Side-chain replacements in a nanobody directed at TnpV

A protein surface crowded with charged groups poses a problem of compensation: every carboxylate or guanidinium that a binder covers loses water, and the new interface must repay that cost. The site examined here, on the TnpV protein of Eubacteriales, was of this kind, largely helical and rich in acidic side chains, with a few basic and nonpolar ones among them. All structures were computed, and whether a replacement strengthened, weakened or preserved binding was likewise judged by calculation rather than by measurement.

Target sequence: MIDDKYYRYAAEQMERASREKKKYNGYKDKPERICFYTGRPYAERHEVFPGRPNRQISIEYGFQVDICPEKHRELQDNITPWAKAENQKWRSTYERAYIDRLMDEGEREEDALQSWMRLIGRNYIEELIPR

Starting nanobody sequence: DVQLVESGGGVVQPGGSLRLSCVASGYTVSDSSMGWYRQAPGKEREKVAHIFLLGSTKYADSAKGRFTISRDESKNTVYLQMNSLRPEDTAAYYCRARIFTESKVYWGQGTLVTVSS

Folding the sequences together gives this model.
Amino acid sequence: MIDDKYYRYAAEQMERASREKKKYNGYKDKPERICFYTGRPYAERHEVFPGRPNRQISIEYGFQVDICPEKHRELQDNITPWAKAENQKWRSTYERAYIDRLMDEGEREEDALQSWMRLIGRNYIEELIPR
Amino acid sequence: DVQLVESGGGVVQPGGSLRLSCVASGYTVSDSSMGWYRQAPGKEREKVAHIFLLGSTKYADSAKGRFTISRDESKNTVYLQMNSLRPEDTAAYYCRARIFTESKVYWGQGTLVTVSS
């Protein structure tokens, strides 16, 4: 089940990325970057899908979350139970938001899922079965 | 129960304006992405305008500059303001919604728009 706050945040970042069309994050530590968890400014922008090419894809498509430095490091290290669950939650949330956007533009869910698989290469939603 | 009810269709002269309404019940319109589609006789149904969950909009090329989609949460309604109407805009207009917590798509019954002298 998708968390409403996470989903709405993800949709917002994807729309922002579409408007900006940036290949790079630009400056980090900006006062307007607010930590998703704490509400504090000067958050770091975290790419939800790491590694090549997925980190660059995350920047381009806005699969990102602004996170205070401490929690950002915990997510990047991916050792604690919280970090493992939270990474899965963000990744499945962004997959759901991406698929939904394509369906809203007229694609069938099956086709949107295949587009996701071509883009990111992994399925994070158990209920969906890629071809 | 989710329902979408369109209204505001009618007969209008070229260059005229109409405002279509899609009243939603069973959910709050700000929890959905919603769109307007139209189908002329003998043609395939086509997307006209769409308003996404967070309020951004997208328009078919045929509608850009003339049509405006909007939401009014206080009336749980989505509108299509149609200006500078042309005979080729004559069609049945349908409201479509997808609530972000569901995979199901909902359609209204349609409202007829006729643009003629």

Residues were numbered sequentially along each chain, without an antibody numbering scheme. In the starting model, the binder's Asp31, Leu53, Leu54, Ser56 and Phe100 met a helical stretch of the target from Asp4 to Glu15. Its Ser33, Lys47, His50, Phe52, Lys58, Arg96 and Arg98 met a second stretch, from Asp100 to Glu105. Every replacement was made in the binder, and each candidate was built on, and compared with, the best design so far.

(1) Val105Thr was annotated as affinity-reducing in the prediction. The binder's Val105, in CDR3, had made no persistent contact with the target, yet with threonine there the complex could not be modelled with confidence. The contacts did not explain why exchanging a methyl group for a hydroxyl should matter here, and valine was retained.

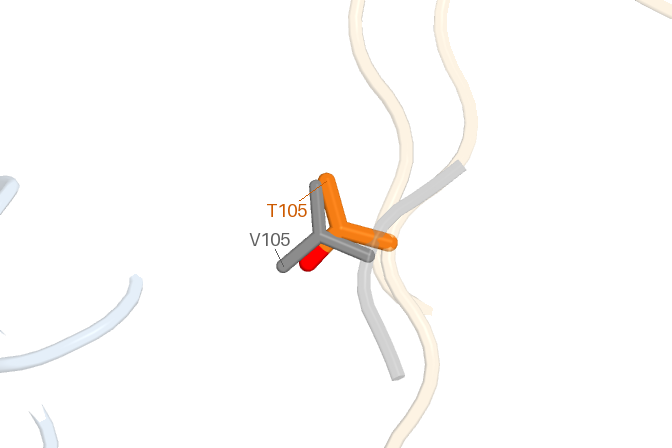
Val105Thr, with the old side chain in gray and the new one in orange; target residues, blue in the close-ups, are too distant to be drawn here. The close-ups each come from a single predicted structure, whose polar contacts are dashed; the description keeps to bonds found in a majority of the models.

(2) The computed verdict on Leu53Val + Arg98Lys was reduced binding. Leu53, in CDR2, had rested against the target's Tyr7, while Arg98, in CDR3, had formed salt bridges with the target's Asp100 and Asp104. Both replacements shortened the side chain, and no reliable binding arrangement emerged. This candidate could not apportion the loss between them, and neither was kept.

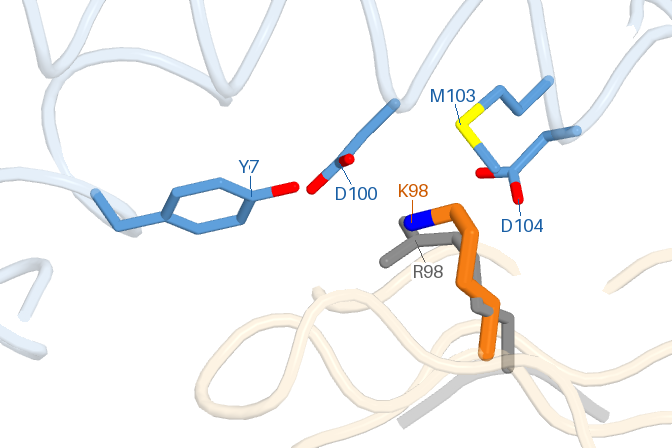
Arg98Lys, shown with the target's Tyr7, Asp100, Met103 and Asp104.

(3) According to the model, Arg98Lys alone likely diminished binding. The positive charge was preserved, but the placement of the nanobody again became uncertain. Lysine's compact ammonium group may have been less able than arginine's broad guanidinium to span the target's Asp100 and Asp104. This replacement could thus have accounted for the preceding loss, leaving the effect of Val53 unknown. The starting design stood.

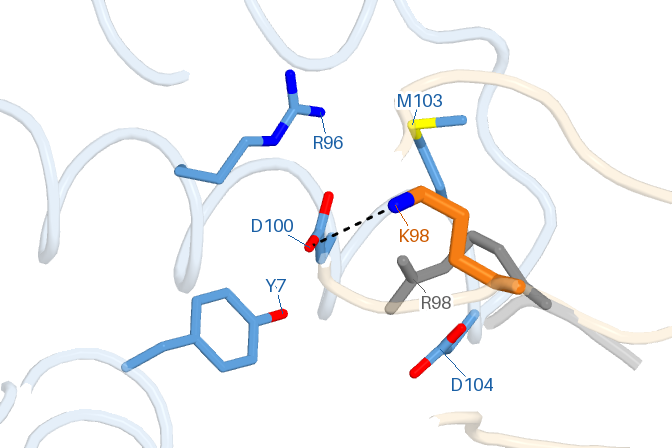
Arg98Lys, shown with the target's Tyr7, Arg96, Asp100, Met103 and Asp104.

(4) The predicted annotation for Ser103Lys was affinity-neutral. The binder's Ser103, in CDR3, had only grazed the target's Met103. Lysine reached the target's Glu109 and formed a salt bridge, but also brought its positive charge near the target's Arg96. Attraction and repulsion may have roughly cancelled, and the replacement was not adopted.

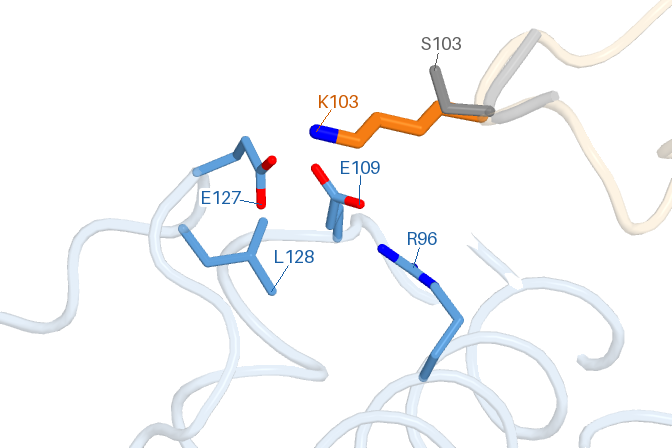
Ser103Lys, shown with the target's Arg96, Glu109, Glu127 and Leu128.

(5) For Leu53Asp, the modelled verdict was greatly reduced binding. Leucine had offered a hydrocarbon surface to the target's Tyr7, whereas the aspartate variant yielded no dependable complex. A short, strongly hydrated carboxylate was probably a poor substitute beside an aromatic ring, even with the target's Arg8 nearby. Leucine stayed.

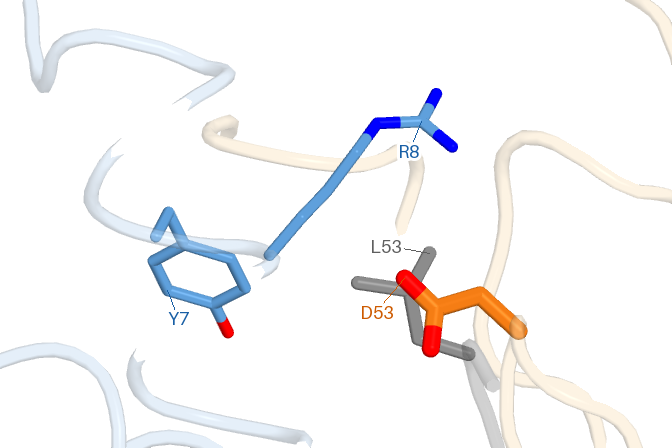
Leu53Asp, shown with the target's Tyr7 and Arg8.

(6) The model indicated that Ser56Asn likely had little effect on binding. Ser56, in CDR2, had made a hydrogen bond to the target's Glu15, which asparagine only brushed. That bond evidently contributed little, perhaps because water could serve the carboxylate about as well. Serine was left in place.

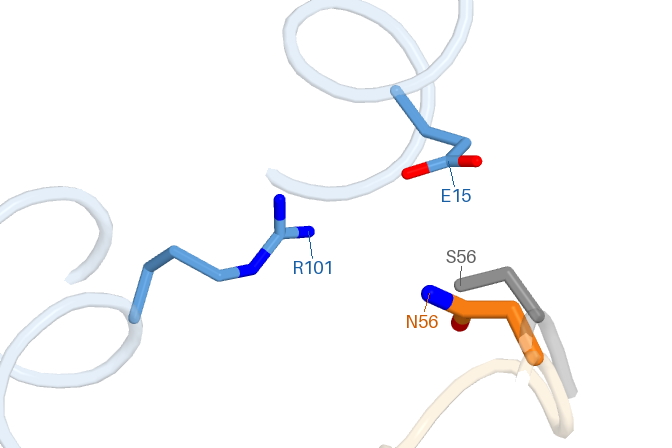
Ser56Asn, shown with the target's Glu15 and Arg101.

(7) Ser103Asn received a computed annotation of affinity-reducing. Although the binder's serine had scarcely met the target's Met103, the asparagine variant could not be positioned with any certainty. Size alone was an unlikely cause, since the longer lysine had been tolerated, and the contacts offered no explanation. The candidate was set aside.

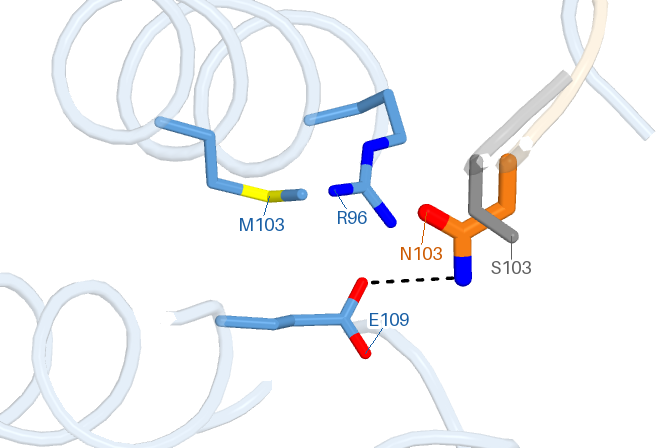
Ser103Asn, shown with the target's Arg96, Met103 and Glu109.

(8) The predicted verdict on Phe52Tyr + Arg98Leu was greatly improved binding. In CDR2, Phe52 had lain against the target's Arg101, Asp104 and Glu105; tyrosine kept the contact with Arg101 and formed a hydrogen bond to Glu105. Leu98 gave up arginine's salt bridges and instead fitted against the target's Asp100 and Met103. Elsewhere, the binder's framework Lys47 moved its hydrogen bond from the target's Glu105 backbone to that of Asp104, and the binder's Ser103 gained a hydrogen bond to the target's Arg96. A hydroxyl for the carboxylate and a nonpolar partner for the methionine were both plausible gains, but neither replacement was tested alone. The pair was carried forward in the new best design so far.

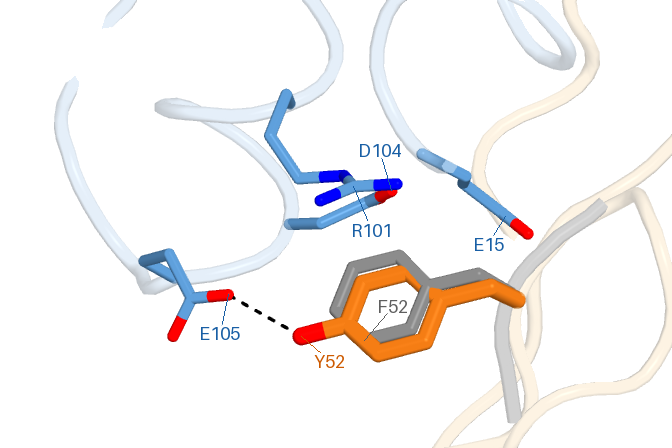
Phe52Tyr, shown with the target's Glu15, Arg101, Asp104 and Glu105.

(9) From what the model showed, Met34Val likely enhanced binding. Neither side chain at this CDR1 position made lasting contact with the target, so the interface did not explain the gain. This position usually faces the core of a nanobody, and valine may have altered the support for the neighbouring Ser33, which bonded to the target's Asp104. Val34 joined Tyr52 and Leu98 in the best design so far.

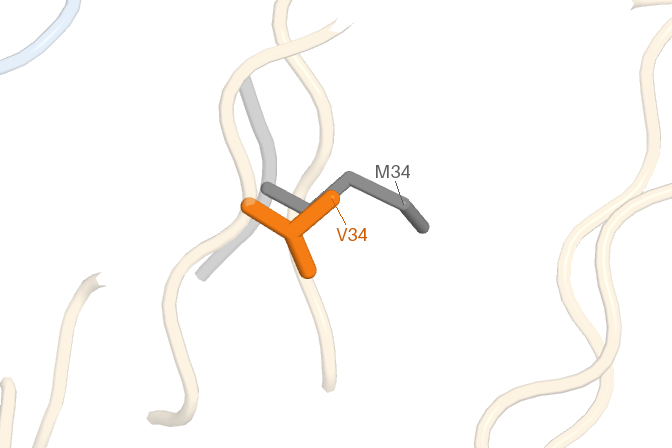
Met34Val, with no target residue near enough to be drawn.

(10) Leu98Lys was annotated, in the prediction, as strongly affinity-reducing. Lysine still touched the target's Met103 and formed a salt bridge with Asp100, but its charge lay close to the target's Arg96. The binder's Ser103 lost its hold on that arginine, and its Phe100 lost contact with the target's Arg8, although its Lys58 gained a salt bridge to Glu105. Repulsion and the cost of dehydrating an ammonium group probably outweighed the new ion pairs. Leucine was retained.

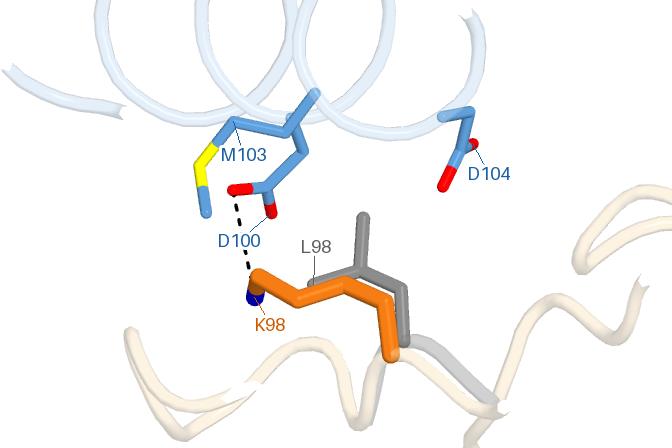
Leu98Lys, shown with the target's Asp100, Met103 and Asp104.

(11) The computed verdict on Leu53Ile was essentially unchanged binding. Leucine by then contacted the target's Tyr7 and Arg8, whereas isoleucine met only Arg8. The binder's Lys47 also lost a salt bridge to the target's Glu105, and its Ser103 a hydrogen bond to the target's Arg96. Set beside the aspartate result, this suggested that nonpolar character mattered more than exact branching. The replacement was not kept.

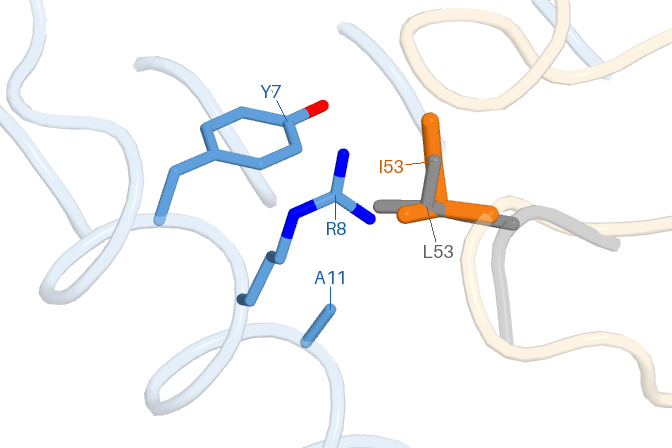
Leu53Ile, shown with the target's Tyr7, Arg8 and Ala11.

(12) In the model, Ser30Phe likely made no real difference to binding. This CDR1 residue formed a hydrogen bond to the target's Arg8 through its backbone, and phenylalanine did the same. The added ring found no partner, which presumably explained the indifference. Serine remained.

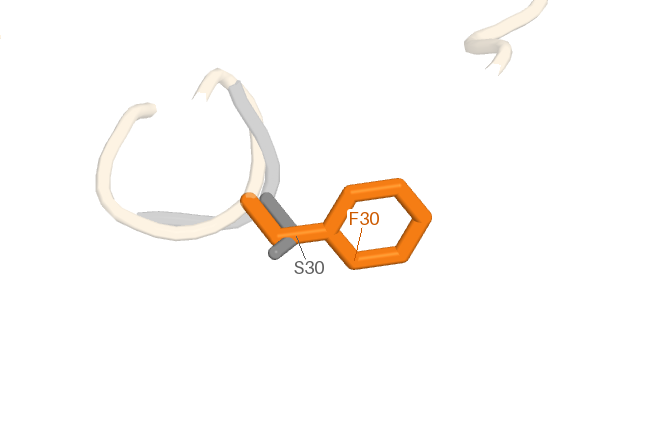
Ser30Phe, with no target residue close enough to appear.

(13) The predicted annotation for Leu53Trp + Leu54Arg was strongly affinity-reducing. These CDR2 leucines had covered the target's Tyr7 and Arg8, and its Ala11, Glu12 and Glu15, respectively. The variant had no convincing bound arrangement, despite the glutamates available to arginine. Tryptophan may have been too bulky, or arginine ill suited to the small nonpolar patch at Ala11; the effects could not be separated, and both leucines were kept.

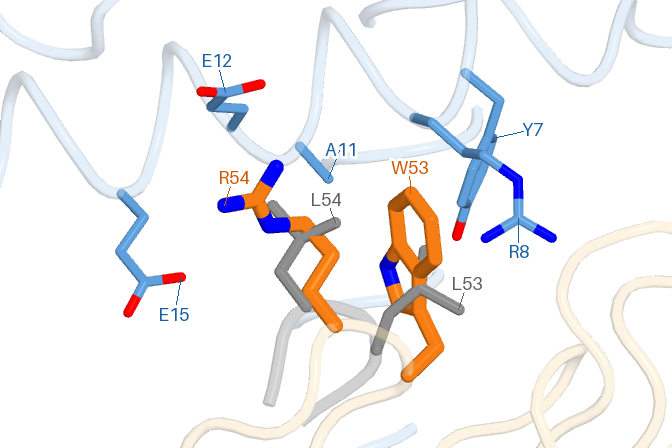
Leu53Trp + Leu54Arg, shown with the target's Tyr7, Arg8, Ala11, Glu12 and Glu15.

(14) For Phe100Pro + Ser103Arg, the modelled verdict was sharply reduced binding. The binder's Phe100, in CDR3, had spread across the target's Asp4, Tyr7 and Arg8, but proline touched only Tyr7. Arg103 exchanged serine's hydrogen bonds to the target's Arg96 and Asp100 for a salt bridge with Glu109, while pressing against the like-charged Arg96. Lysine's earlier neutrality at this position hinted that losing the aromatic ring mattered more, although the background had since changed. Neither replacement was adopted.

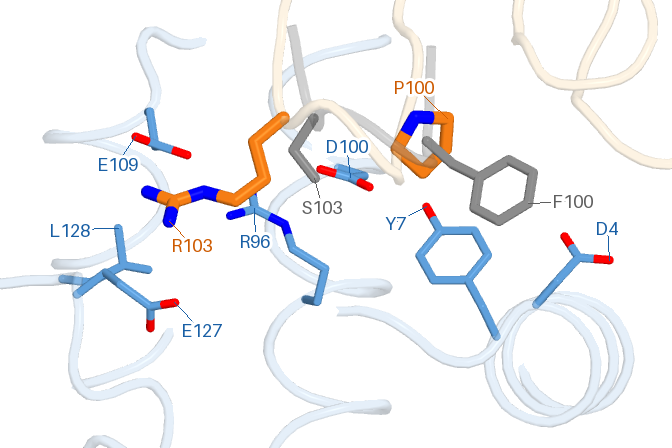
Phe100Pro + Ser103Arg, shown with the target's Asp4, Tyr7, Arg96, Asp100, Glu109, Glu127 and Leu128.

(15) According to the model, Arg96Tyr likely diminished binding substantially. The binder's Arg96, in CDR3, had made a hydrogen bond to the backbone of the target's Met103. Tyrosine preserved it and added a bond to Asp104; the binder's Lys58 gained a salt bridge to the target's Glu105, while its Leu53 lost contact with Arg8. These contacts did not readily explain so large a loss, though removing a positive charge near an acidic surface may have contributed. Arginine was retained.

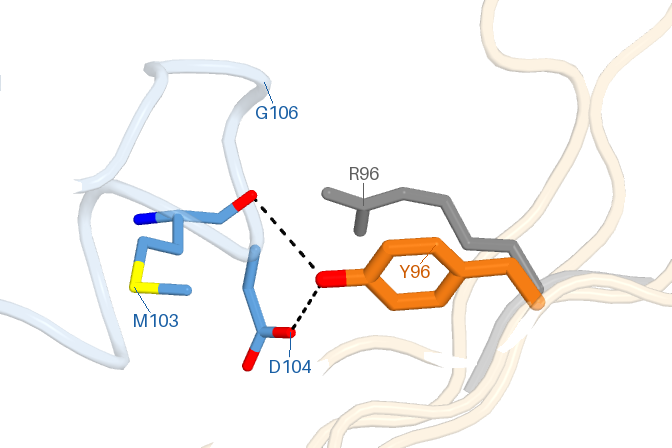
Arg96Tyr, shown with the target's Met103, Asp104 and Gly106.

(16) Leu98Gly was annotated computationally as strongly affinity-reducing. Glycine removed the side chain that had nestled against the target's Asp100 and Met103, and no trustworthy complex was obtained. An unfilled space and a more flexible CDR3 were both plausible causes. Absence of charge was therefore apparently not enough here, and leucine stayed.

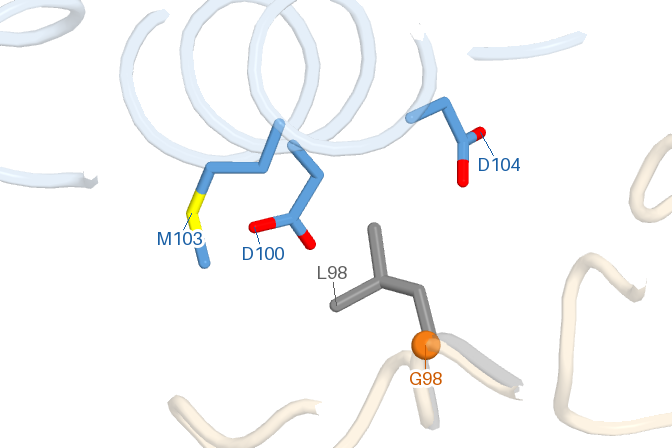
Leu98Gly, laid onto the earlier design's pose and shown with the target's Asp100, Met103 and Asp104.

(17) The predicted verdict on His50Arg + Phe100Ile was greatly reduced binding. The binder's His50, in CDR2, had lain against the target's Asp104, and its Phe100 against Asp4, Tyr7 and Arg8. With both replaced, the binding mode was left unresolved. Arginine may have crowded the surroundings of Asp104, or isoleucine may have lacked the ring's flat surface, but neither could be singled out. Both original residues were kept.

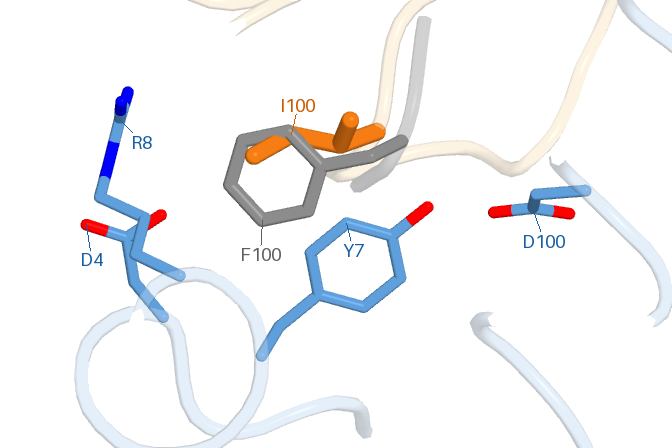
Phe100Ile, shown with the target's Asp4, Tyr7, Arg8 and Asp100.

The best design overall was candidate 9, carrying Met34Val + Phe52Tyr + Arg98Leu. It was predicted to bind far better than the starting nanobody, although its interface was modelled with only moderate confidence.

Final nanobody sequence: DVQLVESGGGVVQPGGSLRLSCVASGYTVSDSSVGWYRQAPGKEREKVAHIYLLGSTKYADSAKGRFTISRDESKNTVYLQMNSLRPEDTAAYYCRALIFTESKVYWGQGTLVTVSS

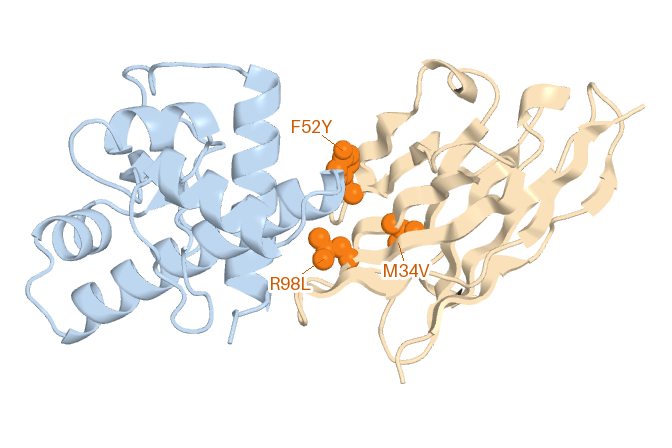
The final complex, with the target in pale blue, the binder in pale orange and the side chains that differ from the start as orange spheres.

Taken together, the predictions favored nonpolar contact edged by polar bonds, despite the acidity of the site. Against the target's stretch from Asp4 to Glu15, they favored leucine or isoleucine at binder position 53 and the retention of Leu54 and Phe100, although the last two were changed only alongside other residues. The binder's Asp31 and the backbone of residue 30 held the target's Arg8. Against the stretch from the target's Arg96 to Glu105, the preferred arrangement had Leu98 beside Met103, Tyr52 bonded to Glu105, and the binder's Arg96 bonded to the Met103 backbone. The binder's Ser33, Lys47 and His50 surrounded Asp104, and its Ser103 bonded to the target's Arg96 and Asp100. Away from the interface, valine was preferred at binder positions 34 and 105, while positions 30 and 56 tolerated the replacements tried.

The predictions disfavored aspartate at binder position 53, lysine or glycine at 98, tyrosine at 96 and asparagine at 103, as well as the paired replacements that enlarged both CDR2 leucines or removed the ring at 100. They gave no advantage to new positive charges that reached a carboxylate only by approaching the target's Arg96.